Researcher: The surface this minibinder covers is a stretch of helix with neighbouring loops and strand edges, on a bacterial ABC transporter substrate-binding protein.

Target sequence: MKKIIMLLMGLSMVAFGKEPAKIKVGITQIMEHQALDSAREGFIKALKDGGYGDAKIDYQNAQGDFGTAQMIANSFVQDKKDIILAISTPSAQAAYNATKKIPILITAVTDAESAGLVGDNITGTSDAAPIYKQLEIITKLLPNAKKVGIIYNTSEQNSQVQVAQAKVEAAKLGLEIVETGITTINDMAIGLDSLLPKVDVLYTPTDNLVVASTPLLLEKANKAGKPVIGSVEDQVMQGALVTETIDYEKLGYQTGEVAVQVLKGTVPNTIPIETLKDTQLIINKKAAEKYNVDLSSKALEGAKQY

Starting binder: DDRELRRLERQYRAAQRRRRRLKRRMRGGKGPREVRRRLRIVEALLEILERRIQEAERRRRRR

This is the structural model for those sequences.
Amino acid sequence: MKKIIMLLMGLSMVAFGKEPAKIKVGITQIMEHQALDSAREGFIKALKDGGYGDAKIDYQNAQGDFGTAQMIANSFVQDKKDIILAISTPSAQAAYNATKKIPILITAVTDAESAGLVGDNITGTSDAAPIYKQLEIITKLLPNAKKVGIIYNTSEQNSQVQVAQAKVEAAKLGLEIVETGITTINDMAIGLDSLLPKVDVLYTPTDNLVVASTPLLLEKANKAGKPVIGSVEDQVMQGALVTETIDYEKLGYQTGEVAVQVLKGTVPNTIPIETLKDTQLIINKKAAEKYNVDLSSKALEGAKQY
Amino acid sequence: DDRELRRLERQYRAAQRRRRRLKRRMRGGKGPREVRRRLRIVEALLEILERRIQEAERRRRRR
């Protein structure tokens, strides 16, 4: 009995194997910013390295609109995509709403379980932020800071979880979180003007609206004399003081390796959703000078510098 | 429109389910630091979502 069942399951997995050039891949991304773009690029590279370089890739950008993300996901179901890559939590939620059958590879999703992304057709990777490490660096580099501001898009479930976690972790560090919720880019400037006088430092979660708005955020924070703790490398390259983050291209590559397993017949829910273990401390030299942060501090040992 | 409120309410219900699962683990004679940490996080999340739902309801009523 068990041997017959295993044989039938193995034959079913082989029946899912299509010629690589006929594989249709839908890629849905909530919006464009460097971290998500890098994850997409890493995924595509892993498909190529795994023998699916000739797959037909249909990339759609929702431009921050959750309704558009749902329409993109619905169109991938209508087009009978063989696999869907969903980049970030809002696009992953839209994909899962649209289909319980087409395999969904999630990436850059902070907490799949809390987002309701638990299903037979779901696997991929998480970008769970090292929030304690990101907040801890504040106590080492900015020892007089007590109030940490967070501005975030309340429509992003990933950000709500990160703010909740930040409050719990900050309490362990003697830090207080002061949070301001927004829903659109139009609210960013007003939200920042309200938040900045109340805090000593800004901490940015992996919120897609906030990350995409980094130039405005940095302009406002620097004018107010408040350093910024980033969540992704590109924010530090643009002038945020410091972050501890993962390599999103490697995360995307890992997701693509999972996608290759699924395309070869592995059942998605048998592959655990994991994240990268390694993080990198990254600091901006000009921001360190502006905010009187000692680059020779032991807290910055091994940091990548911009 | 009501899409924001429905989204927040789904998130709230999911967080409530997670809290119930974590509380059962605490009662089972297991009290590891990790389960207590996760319970504190989901309690904080529920407070945030509750406030956001109330704000969204107020905005809808004003319109």

How do they meet?

Modeller: The binder's second helix lays I41, A44, L45 and I48 along the target helix from Q160 to V168, while its first reaches the target's S155 and the region around S114. All structures and binding effects here are a model's presumably sensible estimates, and none is measured.

Researcher: What happens with the binder swaps L8->A/R37->K/A44->L/R52->E?

Modeller: They are predicted to impair binding severely. Originally, R37 pairs with the target's E169, A44 rests on A164, and L8 grazes T154 and Q160. R52 hydrogen-bonds to Y152, lies against T154 and pairs with E179. The mutant has no reliable placement, so its contacts cannot single out a cause. We keep the starting design.

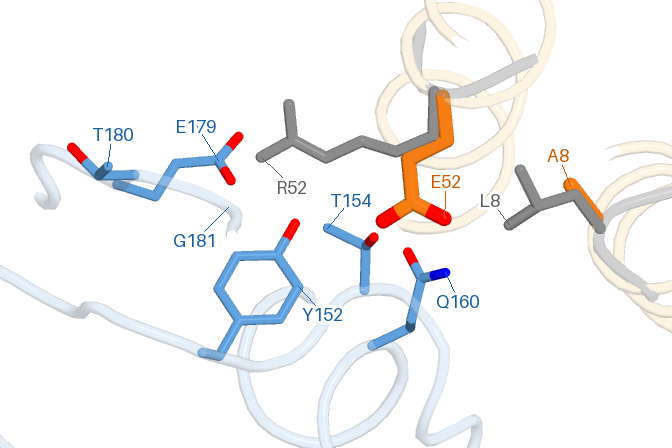
R52->E and L8->A near target Y152, T154, Q160 and E179, with the mutant overlaid on the earlier pose, old side chains gray, new ones orange and target residues blue. In every panel, a dashed line is a polar contact in that particular model; some don't hold up in repeat predictions, and the text doesn't count them.

Researcher: And E4->Y, early in the first helix?

Modeller: That swap is predicted to boost binding greatly. The glutamate only brushes the target's T154 and T183, whereas tyrosine lies against both and hydrogen-bonds to T154. Threonine offers a methyl group and a hydroxyl, which plausibly suits a ring with a polar tip. This becomes the best design so far, the base for further swaps.

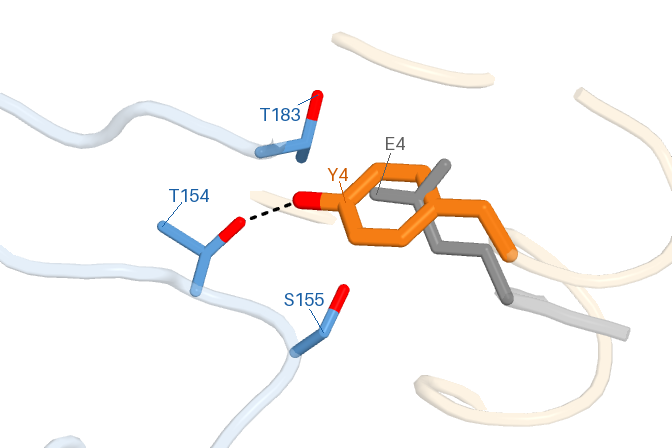
E4->Y beside target T154, S155 and T183.

Researcher: What about R37->Y/I41->V/R51->Y/R52->E?

Modeller: Predicted binding stays about level. Y37 trades the salt bridge with the target's E169 for a hydrogen bond and packing on V168 and E169. V41 keeps isoleucine's partners A164, Q165 and V168, though the binder's L45 loses V161. Y51 has no lasting contact, E52 keeps only T154, and both give up salt bridges to E179. Those pairings may be dispensable, or gains may offset losses. None of these swaps is kept.

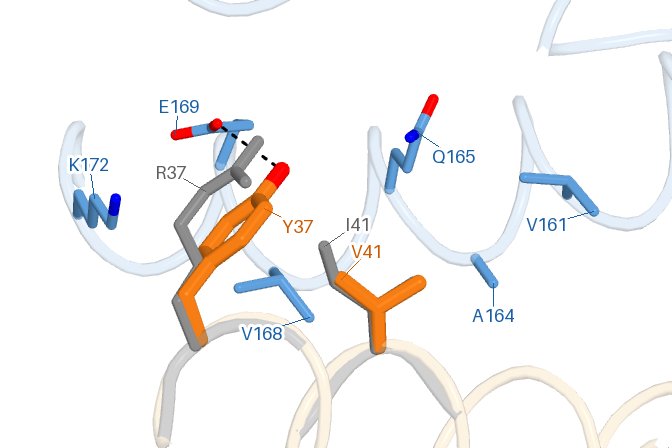
I41->V and R37->Y along target A164, Q165, V168 and E169.

Researcher: How does Q11->F/R52->Q fare?

Modeller: The pair is predicted to improve binding. Q11 touches the target's Q157 and hydrogen-bonds to Q160, while phenylalanine spreads across S155, E156, Q157 and Q160. Q52 gives up the E179 salt bridge, keeps Y152 and T154, and adds a hydrogen bond to Q160. The binder's L45 also picks up A164. Broader packing and a replacement partner for Q160 could both help, but their shares cannot be separated. Both swaps carry forward.

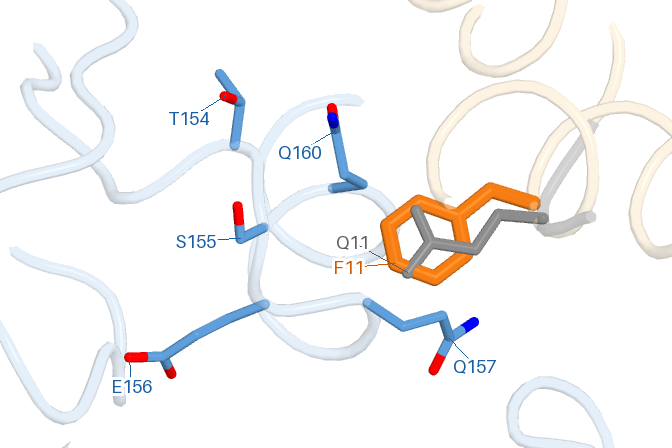
Q11->F beside target S155, E156, Q157 and Q160.

Researcher: What does R3->A do?

Modeller: It leaves predicted binding essentially unchanged. Neither side chain holds on to the target, and the binder's F11 slips off E156 at no evident cost. R3 stays.

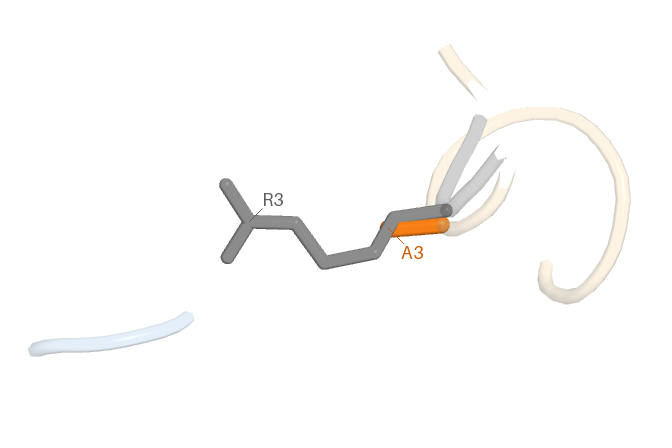
R3->A, with no target residue near enough to draw.

Researcher: And R18->H/R27->A/A44->V/E55->Q?

Modeller: Together they are predicted to boost binding. R18 has a salt bridge to the target's D111 and a hydrogen bond to S114; histidine instead nestles against E113 and S114. On the second helix, valine extends position 44's reach from A164 to K167. Elsewhere, the binder's R25 gains a salt bridge with E113 and L45 loses A164. Positions 27 and 55 have no stable contact either way, so closer packing at 18 or 44 is a plausible but unisolated cause. This is now the best design so far.

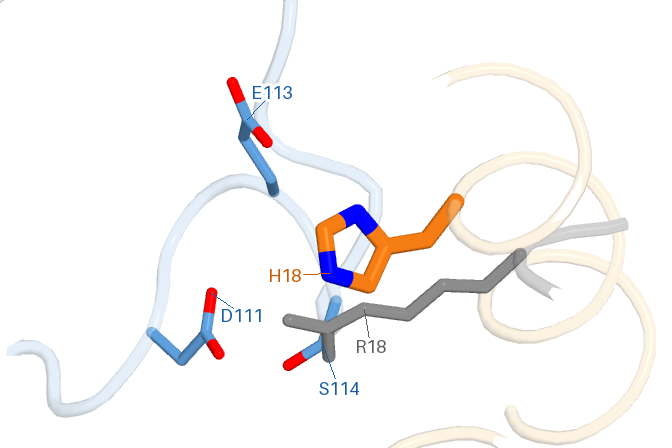
R18->H next to target D111, E113 and S114.

Researcher: What comes of Y4->F/F11->L/V44->M/L45->Y?

Modeller: This mutant is predicted to diminish binding sharply. Without its hydroxyl, the ring at 4 loses the hydrogen bond to the target's T154, leaves T183 and only skims T154 and S155. L11 retains just Q157. M44 keeps valine's partners, while Y45 leaves V161, touches S114, Q157 and Q160, and hydrogen-bonds to Q157. The binder's R7, R25 and L49 also lose contacts. A loosened first helix or crowding by Y45 might be responsible. The swaps are dropped.

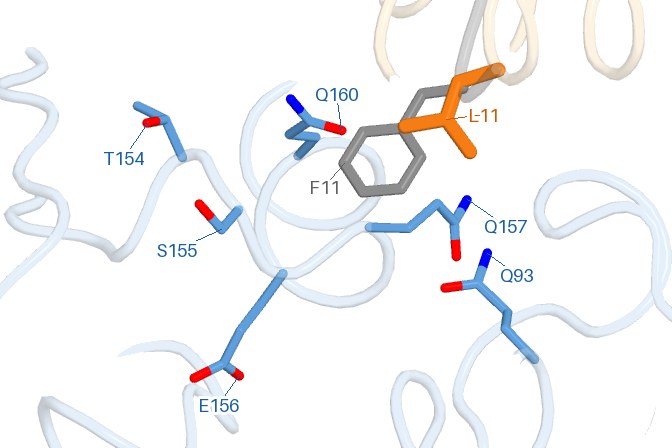
F11->L near target S155, E156, Q157 and Q160.

Researcher: How about Y4->L/F11->E/A14->G/R40->M?

Modeller: The set is predicted to impair binding. L4 keeps the target's T183 but loses T154. E11 hydrogen-bonds to Q93 and touches Q157, giving up S155 and E156. G14 loses alanine's faint contact with S114, A115 and G116, and glycine tends to destabilize helices. M40 rests on V168 and removes a positive charge near K172, but any benefit is outweighed, perhaps by the loss of both rings. The best design so far stands.

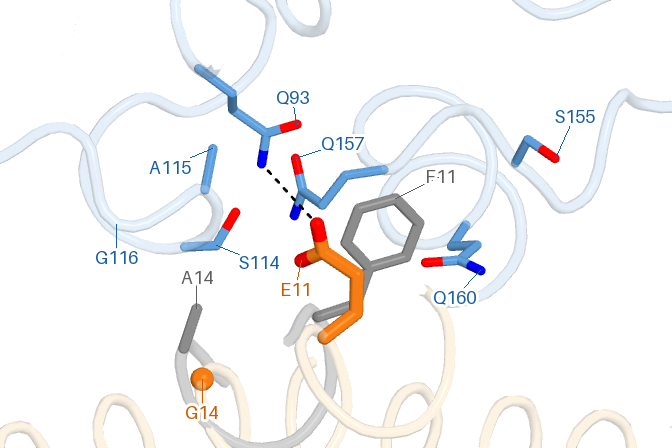
F11->E and A14->G with target Q93, S114, A115, G116 and Q157.

Researcher: And R63->Q, at the binder's tail?

Modeller: No real change in binding is predicted. Neither residue engages the target, and the swap is not kept.

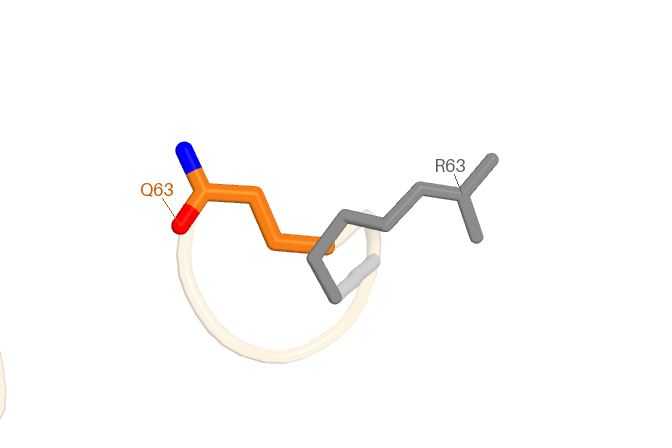
R63->Q, with no target residue within drawing range.

Researcher: What about R37->Q alone?

Modeller: Predicted binding holds steady. A hydrogen bond replaces the salt bridge to the target's E169, suggesting that this position does not need a charge. R37 remains.

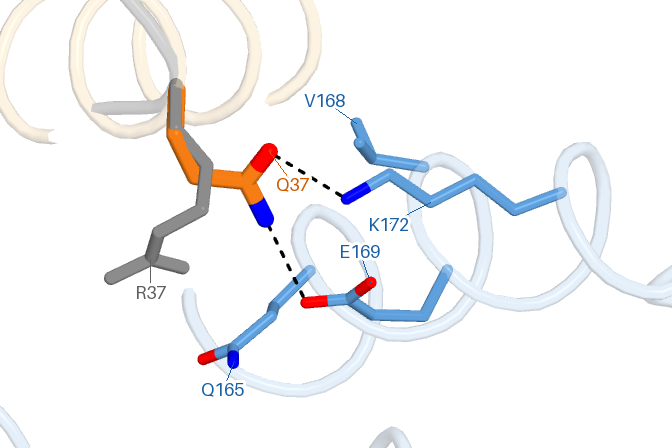
R37->Q near target Q165, V168, E169 and K172.

Researcher: What is the effect of R38->K/E43->N?

Modeller: Binding is predicted to be much the same. Both positions are on the second helix, but neither has a persistent target contact before or after. We keep the original residues.

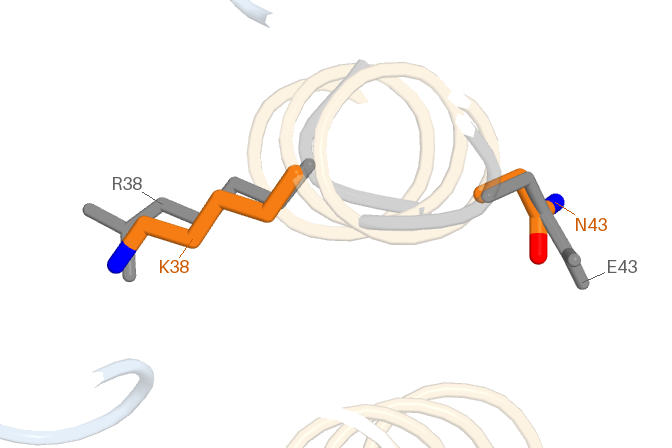
R38->K and E43->N, with no target residue close enough to show.

Researcher: And D2->H/E47->D/Q54->G/R63->Q?

Modeller: These make little difference to predicted binding. Old and new side chains alike stay clear of the target, and even glycine within the second helix has no evident cost in this combination. None carries forward.

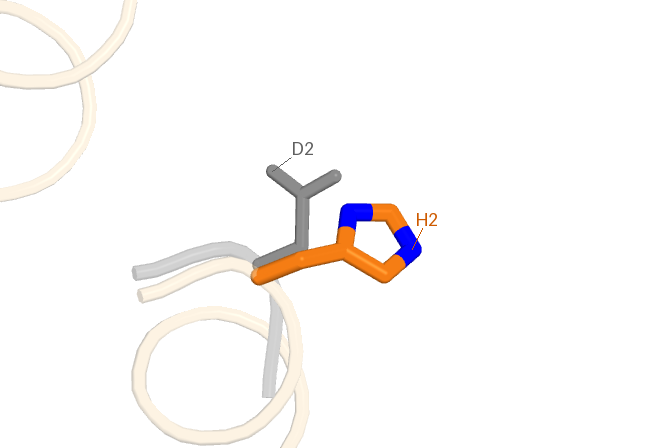
D2->H, with no target residue near enough to appear.

Researcher: How does F11->H/R37->H/R40->A/Q52->L come out?

Modeller: About even in predicted binding. H11 leaves the target's S155 and E156 but rests against Q157 and Q160, hydrogen-bonding to Q93 and Q160. H37 replaces its salt bridge with hydrogen bonds to E169 and K172, and A40 removes the charge near K172 while grazing V168. L52 keeps T154 but loses the bonds to Y152 and Q160, and the binder's Y4 gains S155. Histidine may be a workable ring at 11, though compensation could hide a cost. The best design so far is unchanged.

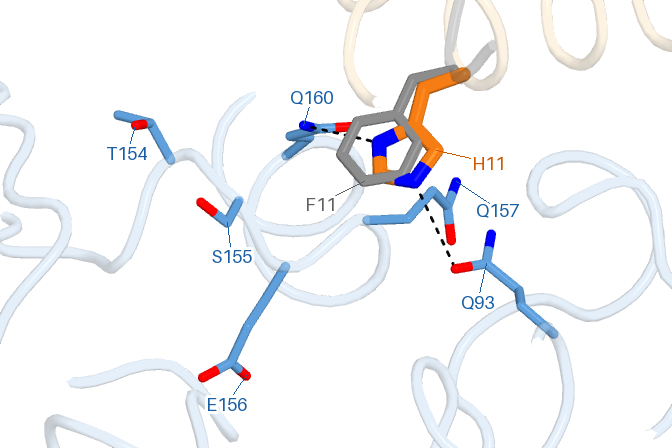
F11->H among target Q93, S155, E156, Q157 and Q160.

Researcher: What happens with A15->E?

Modeller: It is predicted to diminish binding drastically. Alanine, on the first helix, just brushes the target's S114. Glutamate finds no stable partner, and the binder adopts a different pose. The longer, acidic side chain may lack room, or be repelled by the target's D111 and E113, but the contacts do not settle which. A15 stays.

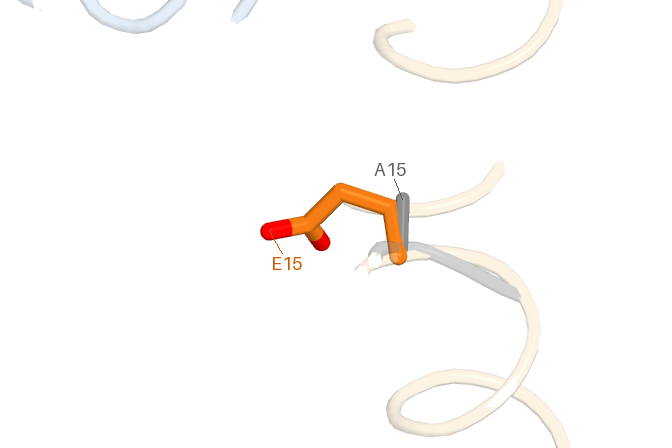
A15->E with the earlier binder overlaid on the new pose and no target residue close enough to draw.

Researcher: And A14->T/H18->Y/R37->L/E57->Q?

Modeller: The prediction is for no appreciable shift in binding. T14 sits against the target's A115, which alanine only grazes, and Y18 covers E113 and S114 as histidine does. L37 loses the salt bridge and merely skims V168, E169 and K172. Position 57 has no lasting contact in either form. These swaps are set aside.

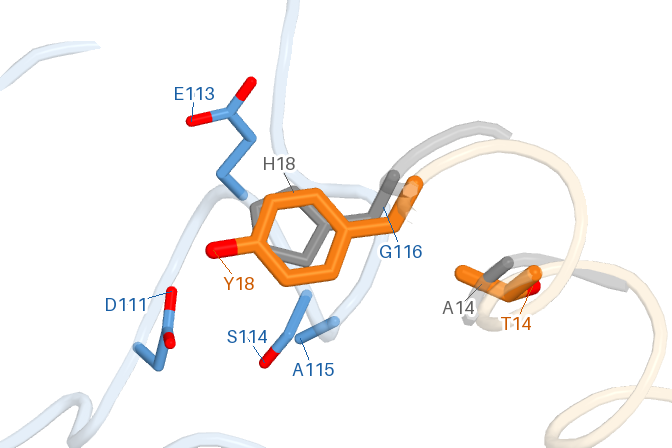
H18->Y and A14->T beside target E113, S114 and A115.

Researcher: What about R38->K by itself?

Modeller: It is predicted to be neutral for binding. The positive charge is preserved, and neither side chain settles on the target. R38 stays.

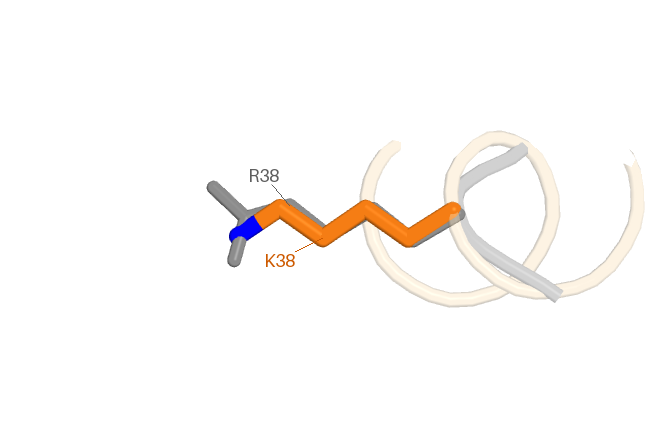
R38->K, with no target residue in drawing range.

Researcher: Which design is best overall, and what does this target want?

Modeller: The best carries E4->Y/Q11->F/R18->H/R27->A/A44->V/R52->Q/E55->Q. It is predicted to improve binding greatly over the start, with a confidently modelled interface.

Final binder: DDRYLRRLERFYRAAQRHRRRLKRRMAGGKGPREVRRRLRIVEVLLEILERQIQQAERRRRRR

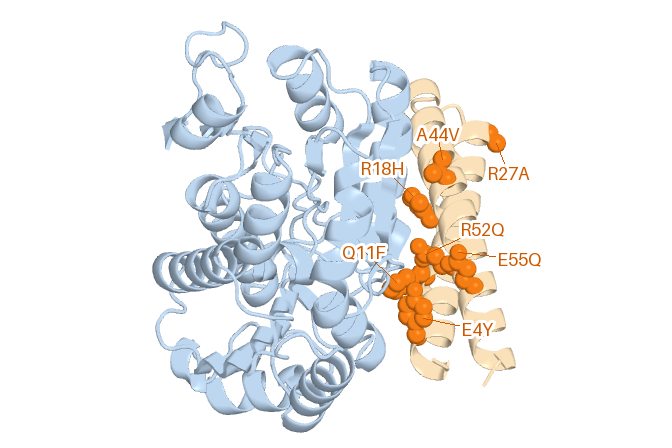
The whole final complex, with the target pale blue, the binder pale orange and side chains that differ from the start as orange spheres.

Modeller: On the binder's first helix, the predictions favor tyrosine at 4 against the target's T154 and T183, the only gain traced to a single swap. They also favor a ring at 11 near Q157, and accept histidine or tyrosine at 18 against E113 and S114, though that evidence comes from combined swaps.

On the second helix, they favor aliphatic side chains at 41, 44, 45 and 48 along the target's Q160 to V168. Glutamine at 52 suits Y152 and Q160 without appearing essential. Position 37 needs no salt bridge, and the swaps confined to positions off the interface change little.

Above all, the predictions argue against glutamate at 15, where alanine fits. They also discourage replacing the rings at 4 and 11 together with side chains that cover less of the target.